Student: What is the starting design, and how does it sit?

The target is the lysine N-acyltransferase MbtK from Actinomycetes: MTVSIRPFDPLKDAELIHPWVTHPKAAFWMMQDATLEDVVREYTGFVAHPHHHVFIGEVDGTPAFLMEKYDPSKLELVGLYDPLPGDVGMHFLVAPTDTPVHGFTRTVITAVMTELFADPATRRVVVEPDVSNKAVHALNEAVGFVPDREIQKPEKKALLSFCTREQFEAAVGDAA

The binder is a nanobody: EVQLVESGGGLVQAGGSLRLSCVASGIIVSTRILAWYRQPPGNERDWVATINGDLLIYADSVKGRFTVSRDNAKNTLYLQMNSLEPEDTATYYCWDMKLDIWGQGTLVTVSS

The predicted pose of the binder on its target:
Amino acid sequence: MTVSIRPFDPLKDAELIHPWVTHPKAAFWMMQDATLEDVVREYTGFVAHPHHHVFIGEVDGTPAFLMEKYDPSKLELVGLYDPLPGDVGMHFLVAPTDTPVHGFTRTVITAVMTELFADPATRRVVVEPDVSNKAVHALNEAVGFVPDREIQKPEKKALLSFCTREQFEAAVGDAA
Amino acid sequence: EVQLVESGGGLVQAGGSLRLSCVASGIIVSTRILAWYRQPPGNERDWVATINGDLLIYADSVKGRFTVSRDNAKNTLYLQMNSLEPEDTATYYCWDMKLDIWGQGTLVTVSS
């Protein structure tokens, strides 16, 4: 499987991801009622932020996922935990499909984690899925995330979870 | 005692091809997440490609032109570079994610 990752362009890519973020399966992305103009506006703001980065992932030449990374000491988790140097926050969203492939989402999160850890400055990845999103919890554990604690955000109760480079390597090795 | 040694760099004309090798000792390449980086003259080191099992991940700038692979019998990581352009001129490094260890680099110069 060949993956390529490119920077997101809100003016060109908003139309691509609009059906992804409004899809019923993307309820936890919290954009189901967004118009195209809302997506352009929101992602223009995200891309402009110096500590937030948005990417399109392509699998075998086809756009297949959205990847976001951010500095949790500057964004989203400020005041909710004590960040360490080398912490990187992450969100990802897989494009919906009428022809689901078993294990595809696990392959996508594996690619996302591999990309994040390809930066030697990244020591630990931080995620905070909704406590009710059991499928994502299982997926995160499969690639080496360890739950730390529940935290209360304005929009959700989240399961703060961390994955070190060593934990990721071990989890991927076990899967092979 | 772990070492990564790159080779195969040289001077090539635009449109040409080169294959870089990274020979490993002290680790088994088939079990590792390995990457290629490059450092253009006077610039910072840029990520090129990563191999993780059957997962091949490429920077957008090299997609469709470069192919990462490995030969387990030779304990070697490869970077096949096709359709080379002057912008590909750099010192190329291999990197082991787990140990955060780099090779010494091999210079690729692409002339117009």

Tutor: Every structure and outcome here comes from computational prediction rather than measurement. Numbering runs sequentially along each chain, without an antibody scheme.

The binder's CDR2 residues D54, L56 and Y58 pair backbone to backbone with target M1 and V3, along the first strand. Binder T50, N52, L55 and I57 meet the helix bearing T110, A111 and T114, while framework Y37 and W47 reach A118 and E115. CDR1 and CDR3 cover target R165, F168 and E169 on another helix.

Student: What do I33D in CDR1 and N52D in CDR2 do?

Tutor: Computed binding goes down sharply, and the variant has no reliable pose. I33 lies against target F168 and E169, and N52 hydrogen-bonds to T114. An aspartate near E169 probably brings repulsion, though either replacement could be responsible.

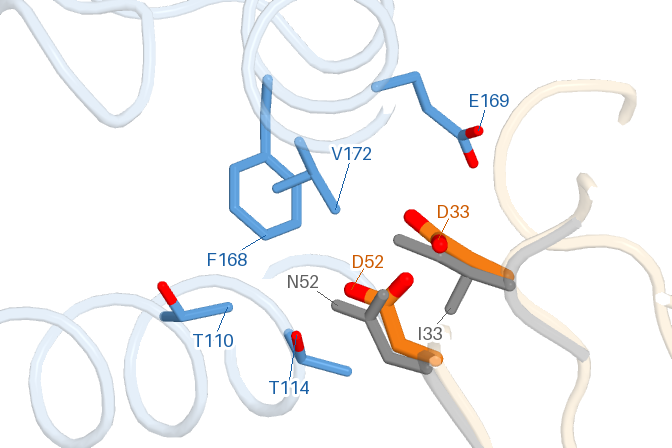
I33D and N52D overlaid on the earlier pose near target T114, F168 and E169, with old side chains gray, new ones orange and target residues blue. Each close-up shows one of several predicted models, with close polar atoms joined by dashes; the discussion ignores those that don't recur across predictions.

Student: And I57Y in CDR2?

Tutor: It ranks far lower, with no dependable placement. I57 nestles among target V3, A111 and T114, where strand meets helix. Tyrosine is likely too bulky for that space.

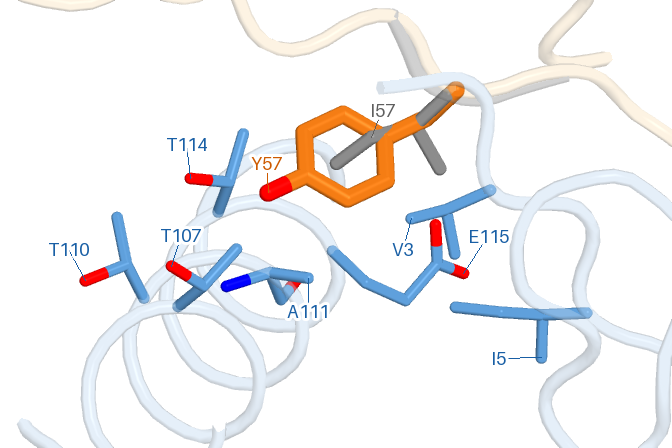
I57Y superimposed on the earlier pose, among target V3, A111 and T114.

Student: What about Y58F in CDR2 with K98N in CDR3?

Tutor: Predicted affinity increases, and this becomes the baseline. F58 keeps tyrosine's packing on target T2 and backbone bond with V3, so the hydroxyl seems dispensable. K98 touches E169 and makes a backbone hydrogen bond there; N98 also touches and hydrogen-bonds to E169, while reaching E166. Elsewhere, binder R32 gains a salt bridge with E169, and W47 meets A118. Neither replacement can be credited alone.

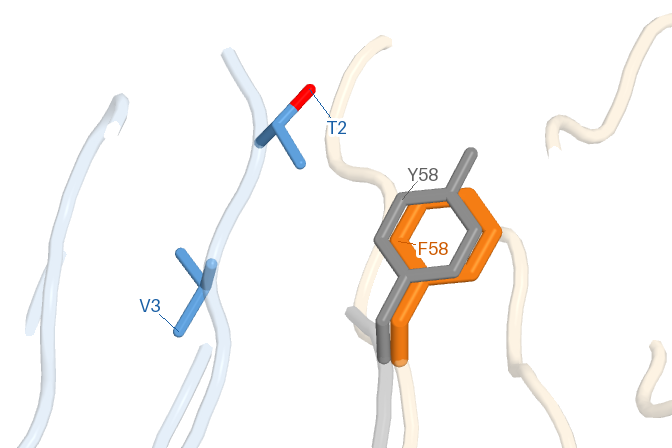
Y58F beside target T2 and V3.

Student: How does N52Q fare with W95I in CDR3?

Tutor: The pair is computed to be very unfavorable, leaving the pose uncertain. Glutamine may overreach N52's hydrogen bond to target T114, and isoleucine may cover A118 and P120 less well than the broad W95 ring.

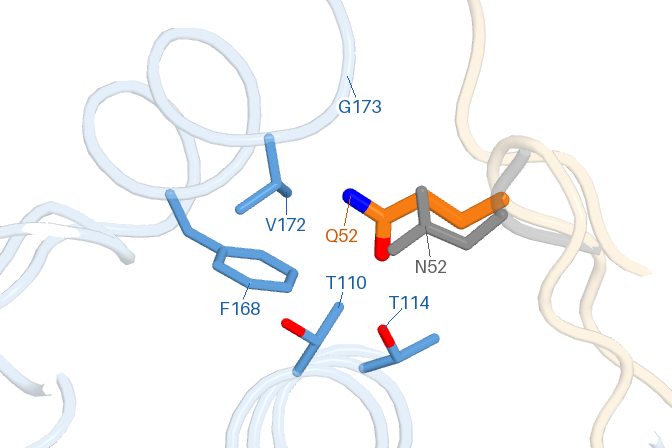
N52Q placed on the earlier pose, near target T110 and T114.

Student: What happens with D100Q in CDR3?

Tutor: It is predicted to bind more tightly, so Q100 joins the baseline. The aspartate only grazes target P120, whereas glutamine rests against it and hydrogen-bonds to its backbone. The longer, neutral side chain can donate a bond to a carbonyl, which plausibly explains the gain.

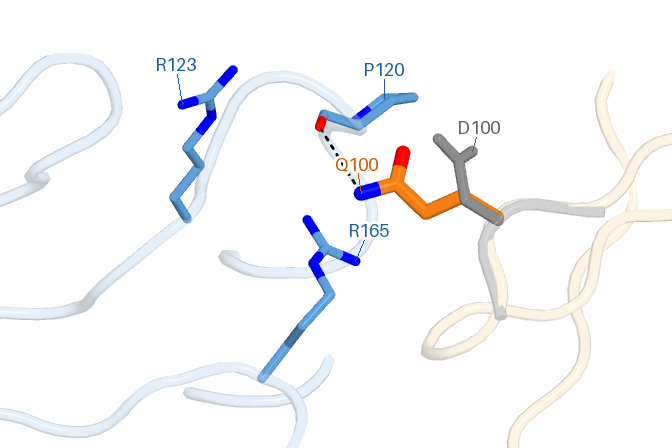
D100Q with target P120, R123 and R165.

Student: And L56R with I57V, both in CDR2?

Tutor: Predicted affinity decreases steeply, and no clear binding mode emerges. L56 bonds to target M1 and V3 through its backbone, which arginine could also do, so those contacts don't explain the loss. Valine may underfill I57's space beside A111 and T114.

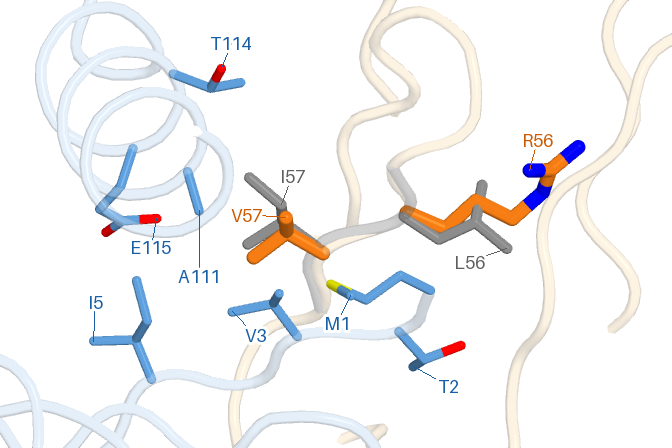
L56R and I57V overlaid on the earlier pose, by target M1, V3, A111 and T114.

Student: What do D54E and F58G do in that loop?

Tutor: This variant ranks much lower and lacks a trustworthy pose. Both positions pair with the target strand, D54 at M1 and F58 at V3. Glycine removes the ring lying on T2 and may loosen the backbone; the glutamate's share is unknown.

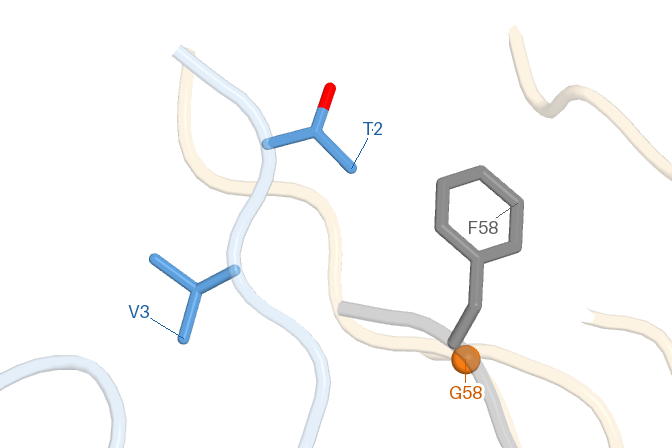
F58G next to target T2 and V3.

Student: How about R32L in CDR1 with L56P?

Tutor: Computed binding goes far down, without a convincing placement. Leucine cannot make R32's salt bridge with target E169. Proline lacks the backbone NH for strand pairing, so it probably disrupts L56's bonding along M1 and V3.

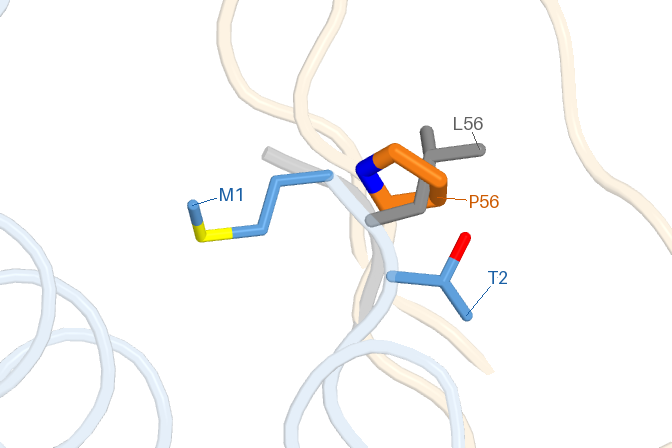
L56P set on the earlier pose, beside target M1 and T2.

Student: And L56Y with M97Y in CDR3?

Tutor: It is predicted to bind far more weakly, and its position is unresolved. In the baseline, flexible M97 fits against target F117 and F168, with a backbone hydrogen bond to R165. A rigid ring might crowd that spot, though tyrosine at strand-pairing position 56 could contribute.

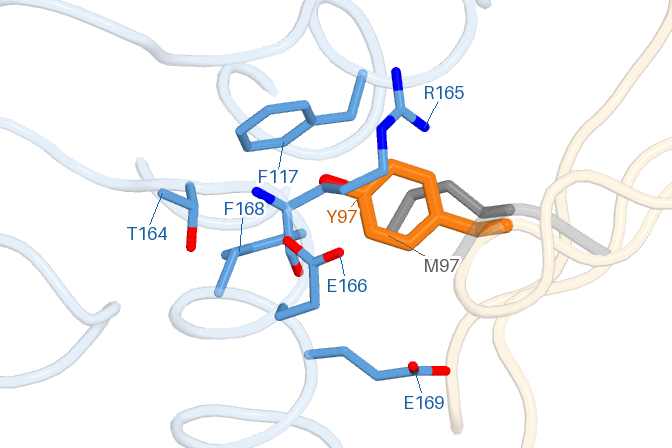
M97Y superimposed on the earlier pose, near target F117, R165 and F168.

Student: What if R32L is combined with I57V?

Tutor: That is computed to be strongly unfavorable, with no credible pose. It removes the charge facing target E169 and trims the side chain beside A111 and T114. Each replacement also appears in an earlier low-ranking pair, but neither is isolated.

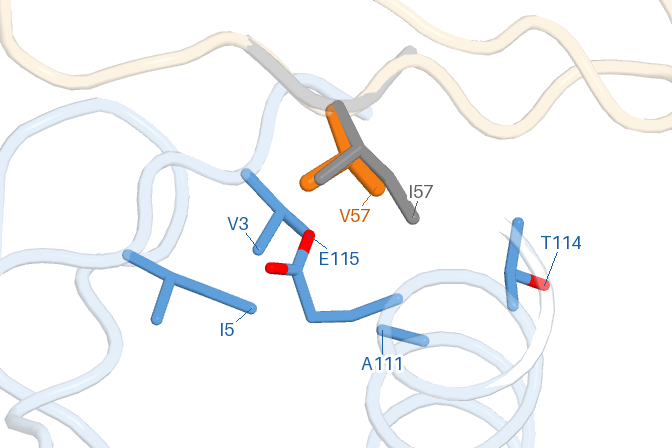
I57V overlaid on the earlier pose, among target V3, A111 and T114.

Student: What comes of L55N in CDR2 with N98Q?

Tutor: Predicted affinity decreases greatly, and the complex is poorly defined. L55 covers target V3, T110 and A111, a largely nonpolar patch that probably suits asparagine poorly. Lengthening N98 could also upset its hydrogen bonds to E169 and the E166 backbone.

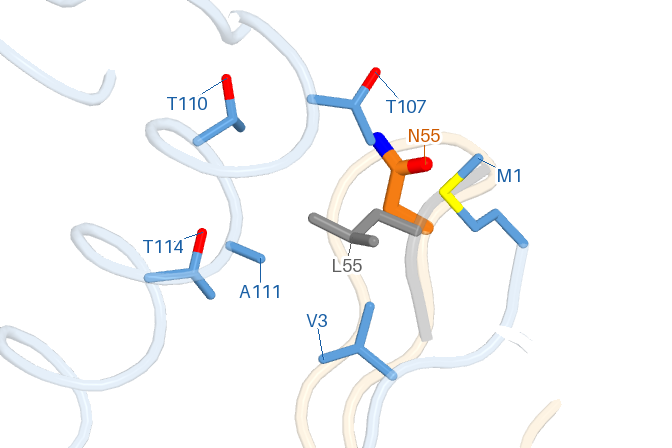
L55N placed on the earlier pose, by target V3, T110 and A111.

Student: And L56Q with N98R?

Tutor: They rank far below the baseline, with no reliable docking. Arginine might seem suited to target E166 and E169, but the compact asparagine may fit their hydrogen-bond geometry better. L56Q, at the strand pairing, could equally be the cause.

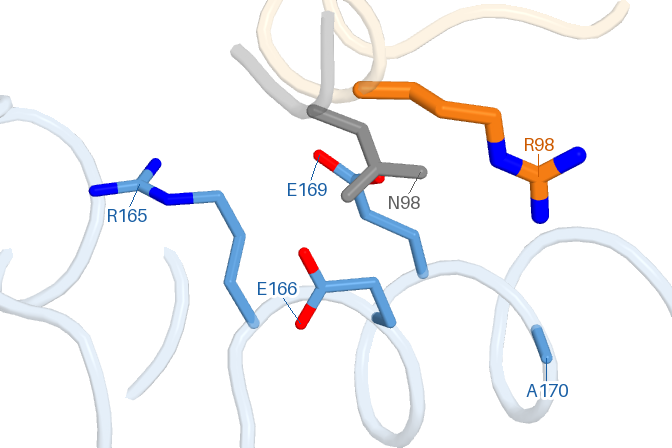
N98R near target E166 and E169.

Student: What about R32K with T50I in CDR2?

Tutor: Computed binding goes up, and both enter the baseline. Lysine preserves the salt bridge with target E169. Isoleucine packs against T114 as threonine does, perhaps helped by its larger nonpolar surface. Meanwhile, binder M97 trades its F168 contact for T114, and N98 stops packing against E166. The gain belongs to the pair.

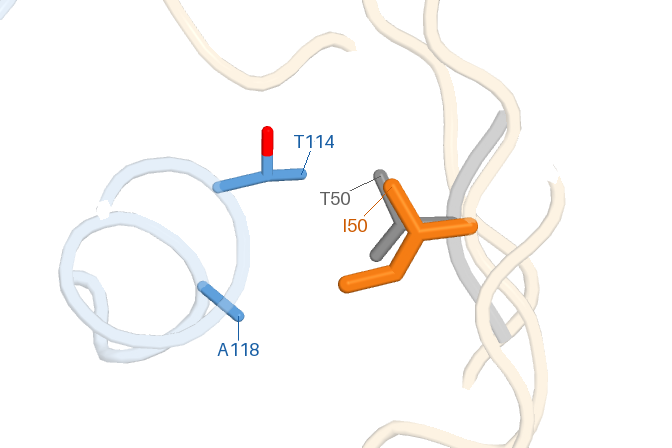
T50I beside target T114 and A118.

Student: How do I57L and Q100G fare?

Tutor: Predicted affinity is about unchanged, so the baseline stays. I57 by now touches just target A111 and T114; leucine adds V3 and E115, and binder N98 regains its packing on E166. Glycine, however, gives up Q100's hydrogen bond to P120 and its contacts with P120 and R165. Gains and losses may cancel.

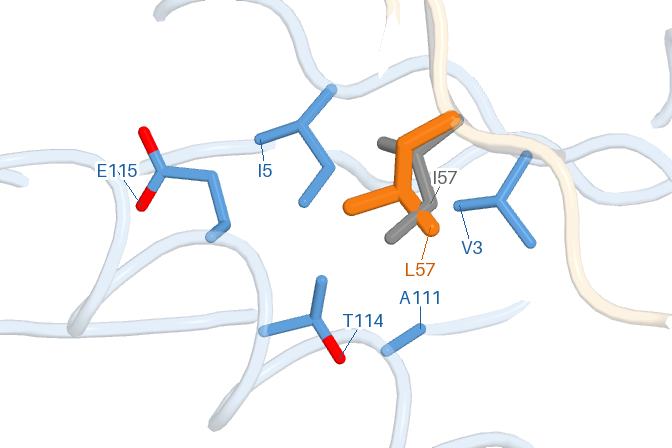
I57L among target V3, A111, T114 and E115.

Student: And I33R with M97V?

Tutor: The variant is predicted to bind much more weakly and has no settled pose. Arginine could attract target E169, but it replaces I33's compact nonpolar contact with F168. Valine may be too short to span T114 and F117 as M97 does.

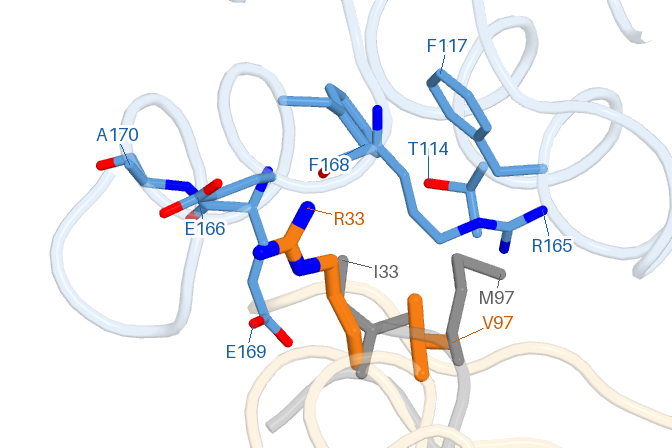
I33R and M97V overlaid on the earlier pose, near target T114, F117, F168 and E169.

Student: Which design is best overall?

Tutor: The one carrying R32K, T50I, Y58F, K98N and D100Q. It ranks far higher than the start, with a confidently predicted interface, although binder D96 sits near the like charge of target E169.

Its sequence is: EVQLVESGGGLVQAGGSLRLSCVASGIIVSTKILAWYRQPPGNERDWVAIINGDLLIFADSVKGRFTVSRDNAKNTLYLQMNSLEPEDTATYYCWDMNLQIWGQGTLVTVSS

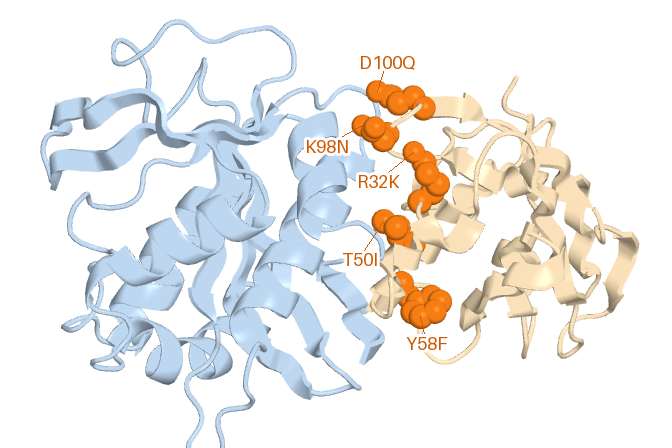
The final complex, with the target pale blue, the binder pale orange and side chains differing from the start as orange spheres.

Student: So what does this target want from a binder?

Tutor: The predictions favor CDR2 backbone pairing with target M1 and V3, with a ring at binder position 58 over T2. They favor aliphatic side chains at binder 50, 55 and 57 against the T110–T114 surface, and at 33 against F168. The best design also keeps N52 bonded to T114, W95 over A118 and P120, and M97 against F117. Around that core, a positive charge at 32 and asparagine at 98 suit target E169, and glutamine at 100 reaches the P120 backbone.

The clearest thing to avoid is tyrosine at 57. Because they come from paired replacements, the other predicted liabilities are less certain: proline or glycine in the pairing strand, other replacements of L56, charged or polar residues at 33 and 55, valine at 57, losing the charge at 32, and resizing N52, W95, M97 or N98.